Reshaping a minibinder against alcohol dehydrogenase

A lone tryptophan sits in a loop of this target, an alcohol dehydrogenase sequence that may represent just one domain. With a phenylalanine, a valine and a proline, it forms a greasy patch in a site that also offers several histidines and a lysine.

The target sequence: MRDRLCSKVACAREAVTTLTFDYGDQMAALGPLGGGNDPHAHDLCAIHTDRLSVPKGWVVVRHETLRV

The starting minibinder, 84 residues long: GLLRFTLDVTVKNGRVTVRPIGESSSLIVTPPVFDDGDDLSLIVLFEIRDKNGKTYYLHMIVVKNSRQIIRAEADDDGYATPLN

Here is the predicted structure of the unmutated complex.
Amino acid sequence: MRDRLCSKVACAREAVTTLTFDYGDQMAALGPLGGGNDPHAHDLCAIHTDRLSVPKGWVVVRHETLRV
Amino acid sequence: GLLRFTLDVTVKNGRVTVRPIGESSSLIVTPPVFDDGDDLSLIVLFEIRDKNGKTYYLHMIVVKNSRQIIRAEADDDGYATPLN
């Protein structure tokens, strides 16, 4: 039933995105759930996806119909 | 050819302070924060630079208002994971 949960502490919501990082370009990518085998990725629910901010010098790219 | 390092991490009021300890004390660590408004935790990218200028990256979810000793291991590509 709950195959993938949000990675945030104590969050019981179902994950809807996978957050990944490109360190060379200082880019955080929010896209559809990945395969779940990337130890450098975090799964996020819709709420934490929507609220995510990036540090200075980084950009975020949203791959789906999530609003820009 | 893997780098192991130990970080003393304090999170207080949404601010992250990092002190590399032991044989890791020569590392320079910058902890950019990916804040998502969550009350309990932050996503932190630890950018770790050694004395030769090589950069290693560890990202993890850390608990707010806590102090943790984090042990991690980086591969030759510079991407690290926690050892618990």
């Amino acid at each position: 039933m709950r195959d993938r949960l949000c990675s945030k502490v104590a969050c019981a919501r179902e994950a809807v995105t996978t957050l990944t990082f490109d360190y060379g370009d200082q880019m955080a990518a929010l896209g559809p759930l990945g395969g779940g085998n990337d130890p450098h990725a975090h799964d996020l629910c819709a709420i934490h996806t929507d609220r995510l901010s990036v540090p200075k010098g980084w950009v975020v790219v949203r791959h789906e119909t999530l609003r820009v | 050819g893997l780098l192991r390092f130990t970080l003393d991490v304090t999170v207080k009021n949404g601010r992250v302070t990092v002190r590399p300890i032991g044989e890791s004390s020569s590392l320079i660590v910058t902890p950019p924060v990916f804040d998502d408004g969550d009350d309990l935790s932050l996503i932190v990218l630890f950018e770790i630079r050694d004395k030769n200028g090589k950069t290693y990256y560890l990202h993890m979810i850390v608990v707010k208002n806590s102090r943790q000793i984090i042990r991690a291991e980086a591969d030759d590509d510079g991407y690290a994971t926690p050892l618990n």

Every structure here is predicted, and every effect reflects a computed interface score rather than a measurement.

At the start, binder Phe34 and Leu45 lie against target Trp58, while a binder loop carrying Asp35, Asp36 and Asp38 runs past target Lys8, His48 and Ser53. Each design is made from the parent sequence, meaning the best one so far, and compared with it. All swaps are in the binder.

The first design makes the swap His59→Pro in strand 5, where the histidine rests on target Phe21 and hydrogen bonds to His42 and the backbone of His40. The predicted gain is large. Proline gives up those bonds but stays against Phe21 and His40, while binder Ala80 gains a backbone hydrogen bond to His40 and binder Ile43 reaches target Leu19. A compact residue may let the neighboring strands settle better. Pro59 is carried forward.

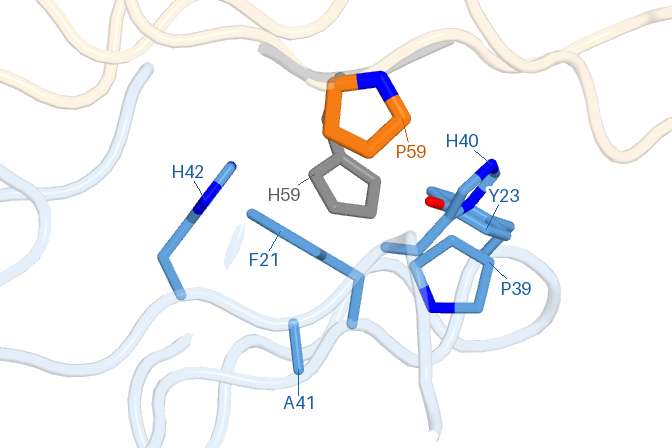
His59→Pro, with the old side chain gray, the new one orange and target residues, including Phe21, His40 and His42, blue. In every panel, a dashed line is a polar contact in that particular model; the text follows the consensus of the predictions, so the two can differ.

Next come Phe34→Asn, Asp38→Asn, Leu45→Val and Thr81→Met. On the target, Phe34 covers Phe21, Val54, Pro55 and Trp58, Asp38 meets Lys8 and His48, Leu45 touches Tyr23 and Trp58, and Thr81 touches Pro39. This is a far poorer predicted binder, and the model cannot place it reliably. Lost hydrophobic cover around Trp58 is a plausible cause, though no swap is isolated.

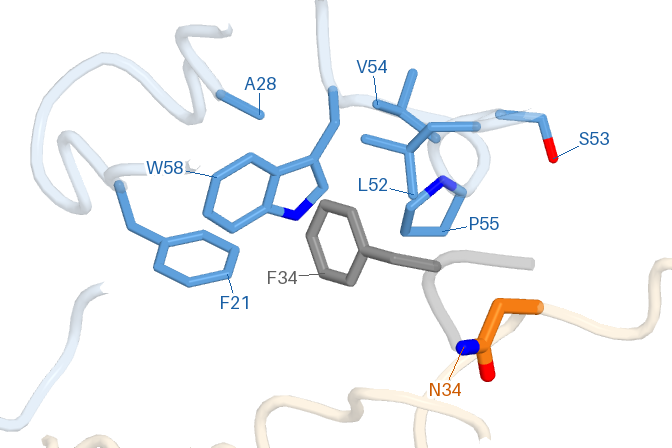
Phe34→Asn, laid onto the parent's pose beside target Phe21, Val54, Pro55 and Trp58.

Pro59→Asp puts an acid in place of the ring lying against target Phe21 and His40. By the model, the design is much less likely to bind. The aspartate keeps Phe21 and hydrogen bonds to target His42, but loses His40, and binder Asp36 loses packing against target Lys8, His48 and Leu52. The new bond probably cannot repay the cost of a charge beside an aromatic ring.

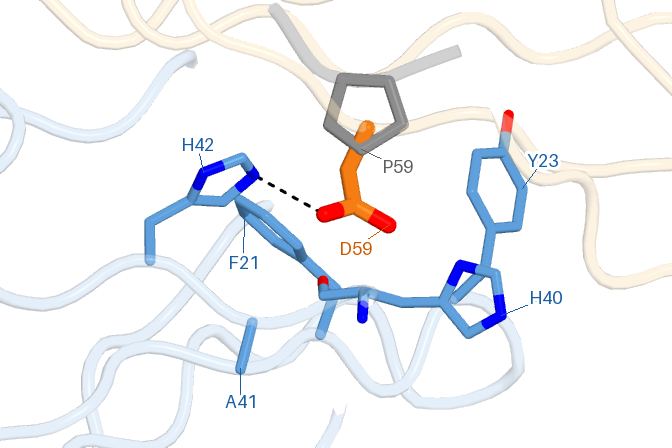
Pro59→Asp near target Phe21, His40 and His42.

In strand 7, Tyr79→Arg replaces a ring that touches target Tyr23 and His40. The result is superior by the score and becomes the parent sequence. Arginine keeps only the His40 contact, so the target contacts do not explain the gain.

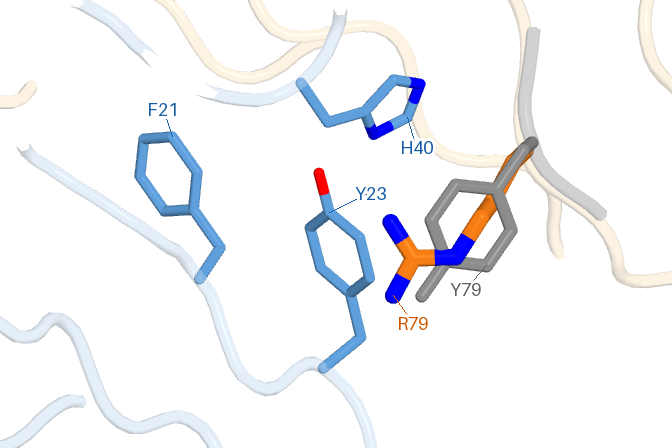
Tyr79→Arg with target Phe21, Tyr23 and His40.

Another design combines Asp35→Ser, Ser41→Asn, Pro59→Ser and Ile61→Pro. Asp35 hydrogen bonds to target Ser53, and Ser41 to target Lys8 and Val9. Pro59 touches target Phe21 and His40, and Ile61 target Ser7, Lys8 and His42. A large predicted loss follows, with no dependable binding position. Proline lacks a backbone NH and might disrupt the strand at 61, but any of these swaps could contribute.

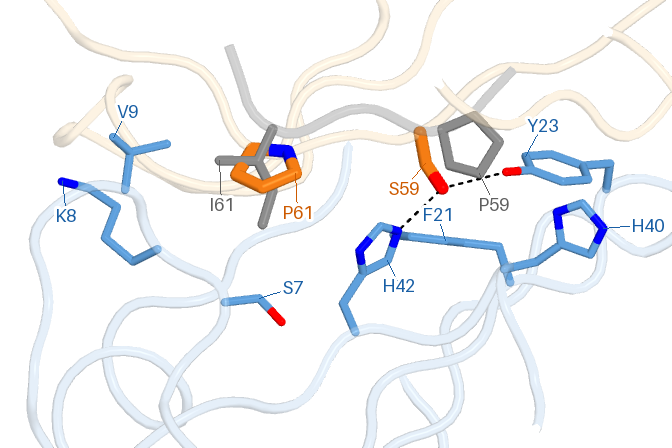
Pro59→Ser and Ile61→Pro near target Ser7, Lys8, Phe21 and His42.

Ser41→Asp changes only the strand 4 serine that hydrogen bonds to target Lys8 and the backbone of Val9. The design is far inferior by the score, and the model settles on no clear complex. An acid beside a lysine looks attractive on paper, and there are no contacts to explain why it fails in this sequence.

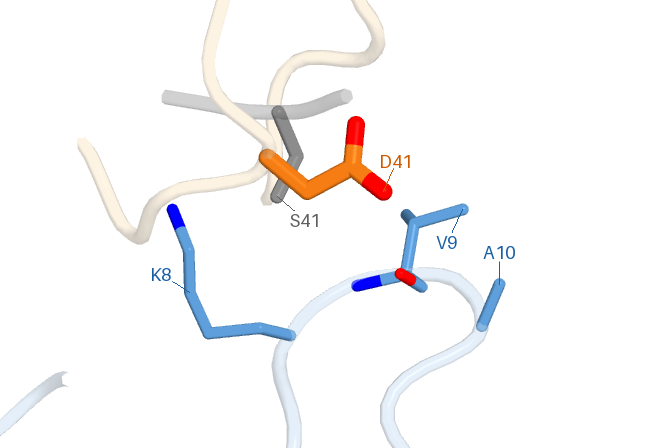
Ser41→Asp, laid onto the parent's pose by target Lys8, Val9 and Ala10.

Phe34→Leu, Leu45→Val, Glu47→Asp and Arg79→Trp arrive together. Phe34 and Leu45 press against target Trp58, Glu47 grazes it, and Arg79 lies on target His40. Binding is much less likely by the model, which finds no convincing arrangement. Shrinking the side chains around Trp58 may leave it poorly covered, although the bulky newcomer at 79 could also be responsible.

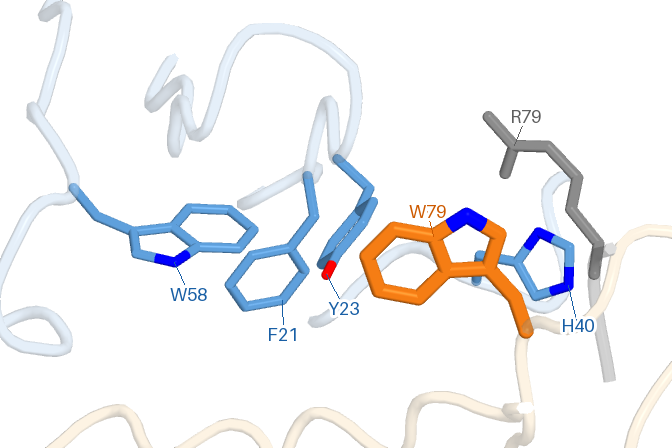
Arg79→Trp with target Phe21, Tyr23, His40 and Trp58.

Ala80→Ser adds a hydroxyl to a residue whose backbone hydrogen bonds to target His40. It gives a poorer predicted binder. The bond survives, and the contacts leave the loss unexplained.

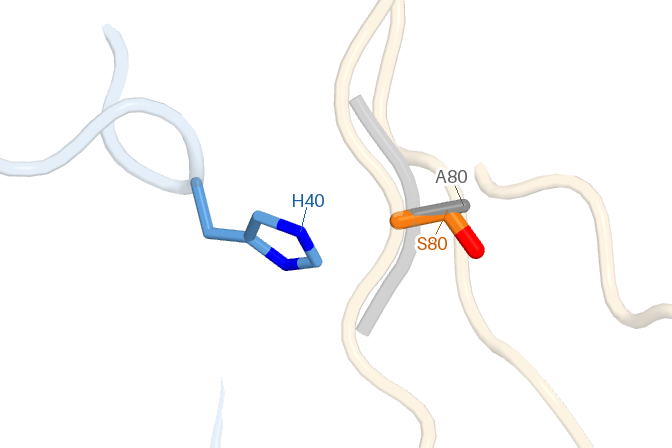
Ala80→Ser beside target His40.

The next design carries Pro32→Lys, Ser41→Asp, Met60→Leu and Thr81→Ile. On the target, Pro32 touches Pro55, Ser41 bonds to Lys8 and Val9, Met60 brushes His42, and Thr81 rests on Pro39. The combination is a predicted gain, and all four swaps enter the parent sequence.

Asp41 now forms a salt bridge with Lys8 and keeps hydrogen bonds to Lys8 and Val9. The other swapped positions keep their partners, while binder Ile61 loses Lys8. It is tempting to credit the salt bridge, but the same swap alone brings a large loss. Its effect evidently depends on one or more of its companions.

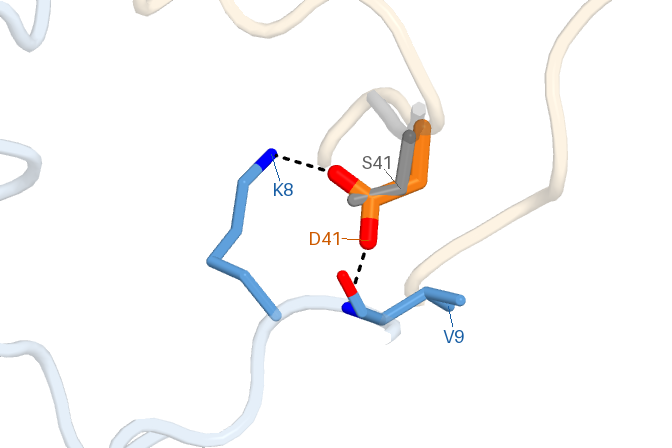
Ser41→Asp with target Lys8 and Val9.

Tyr57→Ser trims a strand 5 residue that leans on target Tyr23 and makes a backbone hydrogen bond to target His40. The predicted loss is large. Serine still touches Tyr23, but the His40 bond is gone, suggesting that the ring helps hold this strand in position.

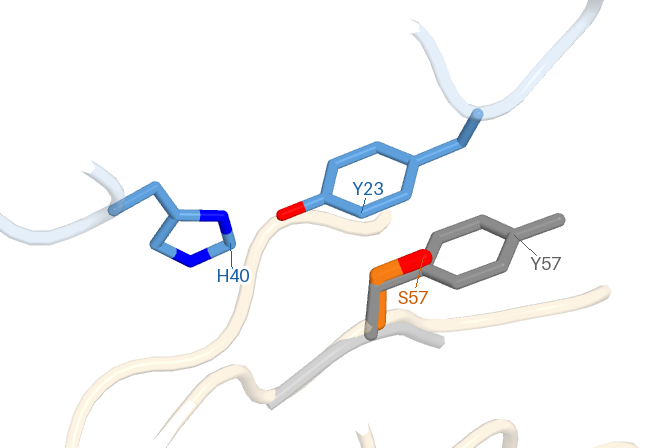
Tyr57→Ser near target Tyr23 and His40.

Val33→Leu, Asp38→Thr, Asp41→Gly and Arg79→Lys are tried as a set. Val33 skims target Val54 and Pro55, Asp38 bonds to target His48, and Asp41 pairs with target Lys8. Arg79 touches target His40 and forms a salt bridge with the binder's own Asp38. The design is inferior by the score. Thr38 only grazes target Arg51, Gly41 keeps just its backbone bond to Lys8, and Lys79 keeps His40 without the salt bridge. Binder Asp35 takes over from Asp36 in pairing with Lys8, perhaps too little to restore the polar network.

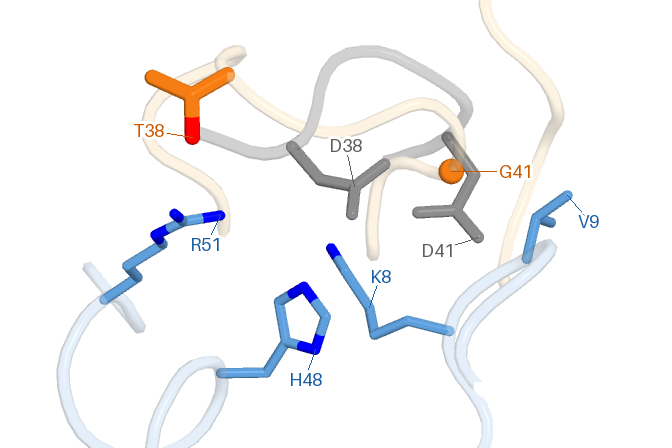
Asp41→Gly and Asp38→Thr with target Lys8, Val9, His48 and Arg51.

Then come Arg15→Glu, Asp41→Ser, Ile61→Val and Ala80→Val. Arg15 has no lasting target contact, while Asp41 pairs with target Lys8, Ile61 touches target Ser7 and His42, and Ala80 bonds to target His40. This design is less likely to bind, by the model. Ser41 hydrogen bonds to Lys8 without a salt bridge, Val61 no longer reaches Ser7, and Val80 keeps its backbone bond. Either lost contact might matter, but the effects cannot be separated.

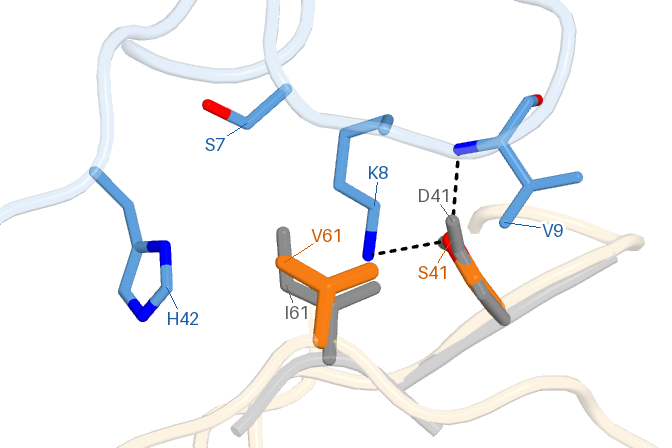
Asp41→Ser and Ile61→Val near target Ser7, Lys8, Val9 and His42.

Phe34→Tyr adds a hydroxyl to the ring nestled among target Phe21, Val54, Pro55 and Trp58. The result is a much poorer predicted binder. Tyrosine touches the same residues, so the contacts give no reason, but a polar tip is probably hard to accommodate in this greasy patch.

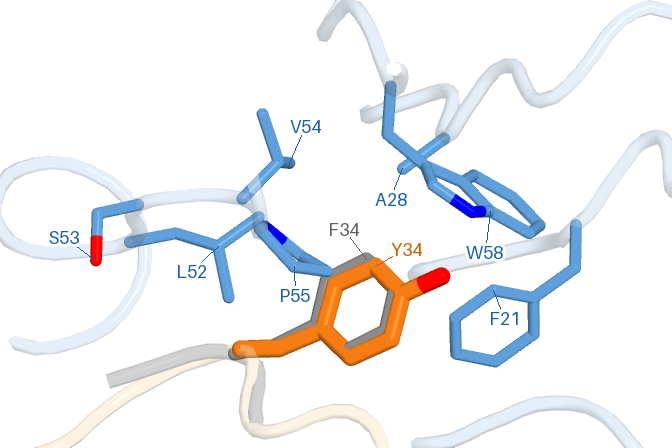
Phe34→Tyr among target Phe21, Val54, Pro55 and Trp58.

Asp36→Gln neutralizes a loop residue that forms a salt bridge with target Lys8 and touches His48, Arg51 and Leu52. Predicted binding is about unchanged, and the parent sequence stays. Gln36 only brushes the target, and binder Asp38 loses its bond to His48. However, binder Asp35 now pairs with Lys8 and Phe34 gains a backbone bond to target Ser53, so neighbors appear to compensate.

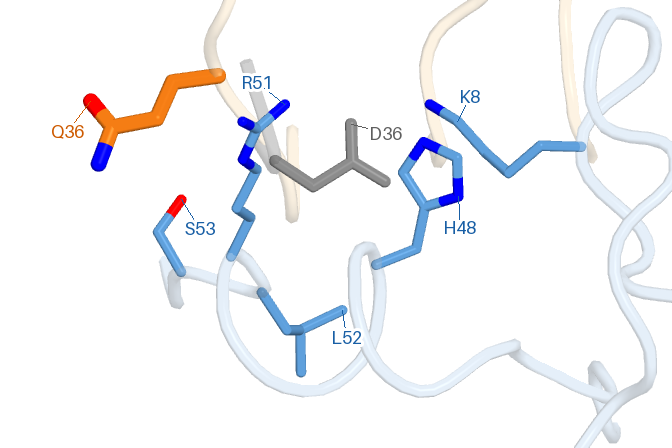
Asp36→Gln with target Lys8, His48, Arg51 and Ser53.

Asp36→Asn, Ile43→Val, Leu45→Asp and Glu47→Ser alter the loop and strand 4. On the target, Asp36 pairs with Lys8, Ile43 touches Lys8 and Leu19, Leu45 lies on Tyr23 and Trp58, and Glu47 skims Gln26 and Trp58. The score rates this design far inferior. The binder shifts: Asp45 bonds to target His40, Val43 moves to target Phe21 and His42, and Asn36 bonds to target Ser53 as Asp35 lets go. A charge in leucine's aromatic surroundings may drive the move, though it is not tested alone.

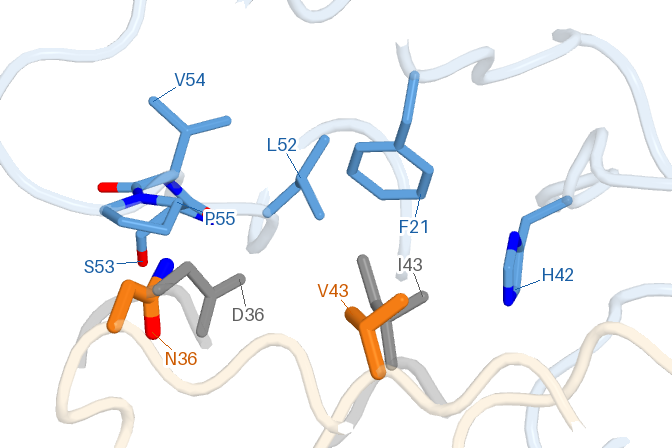
Asp36→Asn and Ile43→Val, with the old binder laid onto the new pose, near target Phe21, His42, Ser53 and Val54.

Pro59→Lys brings a long, positive side chain to the spot against target Phe21 and His40. It produces a large predicted loss. Lysine keeps both contacts and adds target His42, so touching more is not enough. Histidine, aspartate and lysine all trail proline, which suggests a preference for its compact, nonpolar ring or its constrained backbone.

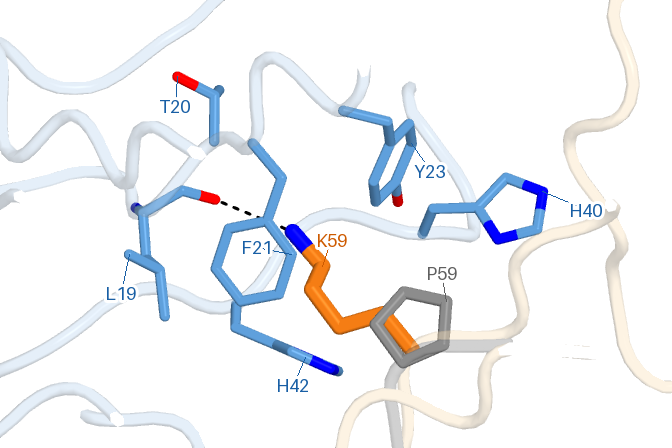
Pro59→Lys beside target Phe21, His40 and His42.

Ile43→Phe enlarges the side chain touching target Lys8 and Leu19. The design is about as likely to bind, by the model, and is not carried forward. Phenylalanine keeps Leu19 and trades Lys8 for target His42, while binder Asp41 loses its backbone bond to Lys8. There seems to be room for a larger hydrophobic group.

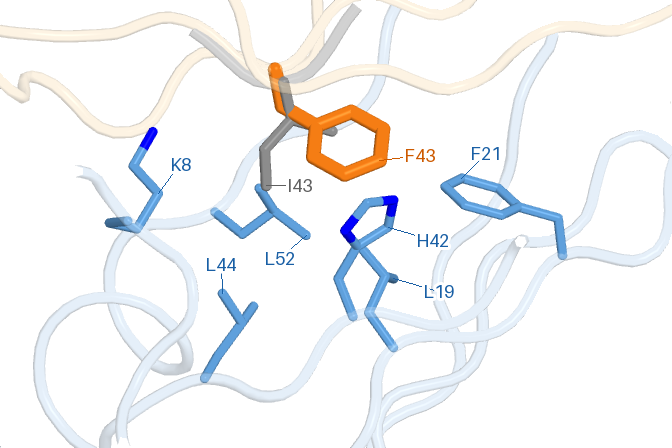
Ile43→Phe with target Lys8, Leu19 and His42.

Ile43→Lys places a charge at that same contact with target Lys8 and Leu19. By the model, binding becomes far less likely. Lysine touches Leu19 and His42 as phenylalanine does, even hydrogen bonding to His42, and the same Asp41 bond is lost. The likely difference is the charge, set beside a leucine and near the target's own lysine.

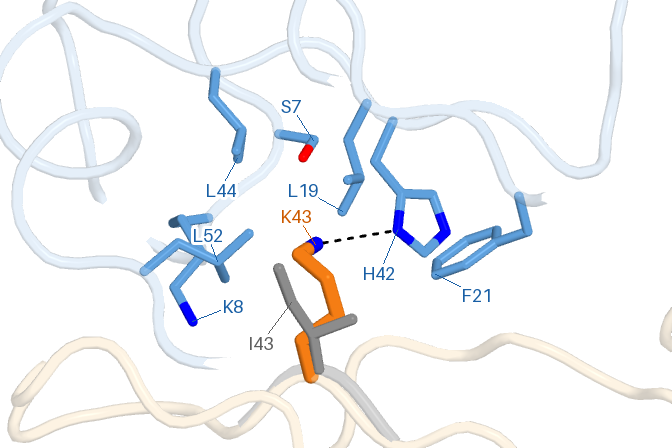
Ile43→Lys near target Lys8, Leu19, Phe21 and His42.

The best design overall carries Pro32→Lys, Ser41→Asp, His59→Pro, Met60→Leu, Tyr79→Arg and Thr81→Ile. It is a far better predicted binder than the start, with a confidently modelled interface.

Its sequence: GLLRFTLDVTVKNGRVTVRPIGESSSLIVTPKVFDDGDDLDLIVLFEIRDKNGKTYYLPLIVVKNSRQIIRAEADDDGRAIPLN

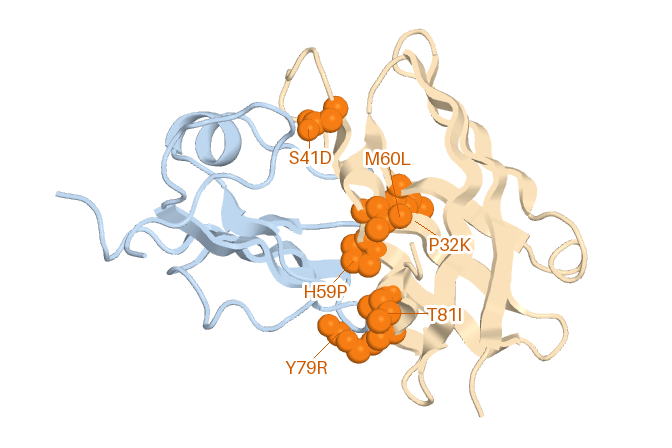
The final complex, with the target pale blue, the binder pale orange and side chains that differ from the start as orange spheres.

For this target, the predictions favor hydrophobic cover over Phe21, Tyr23 and Trp58, supplied by binder Phe34, Leu45, Tyr57 and Pro59, with isoleucine or phenylalanine at 43 against target Leu19. Near target His40, they prefer arginine to tyrosine at binder position 79, and alanine to serine at 80. Around target Lys8 and His48 they favor an acidic binder surface, although Asp36 can give way to glutamine and Asp41 succeeds only alongside other swaps.

The predictions argue against a hydroxyl on the ring at 34, serine at 57, lysine at 43, and histidine or charged residues at 59. Shortening or charging Leu45 also looks risky, on the evidence of combined swaps only. Where the target surface is greasy, a well-fitting nonpolar side chain is expected to do more than an added hydrogen bond.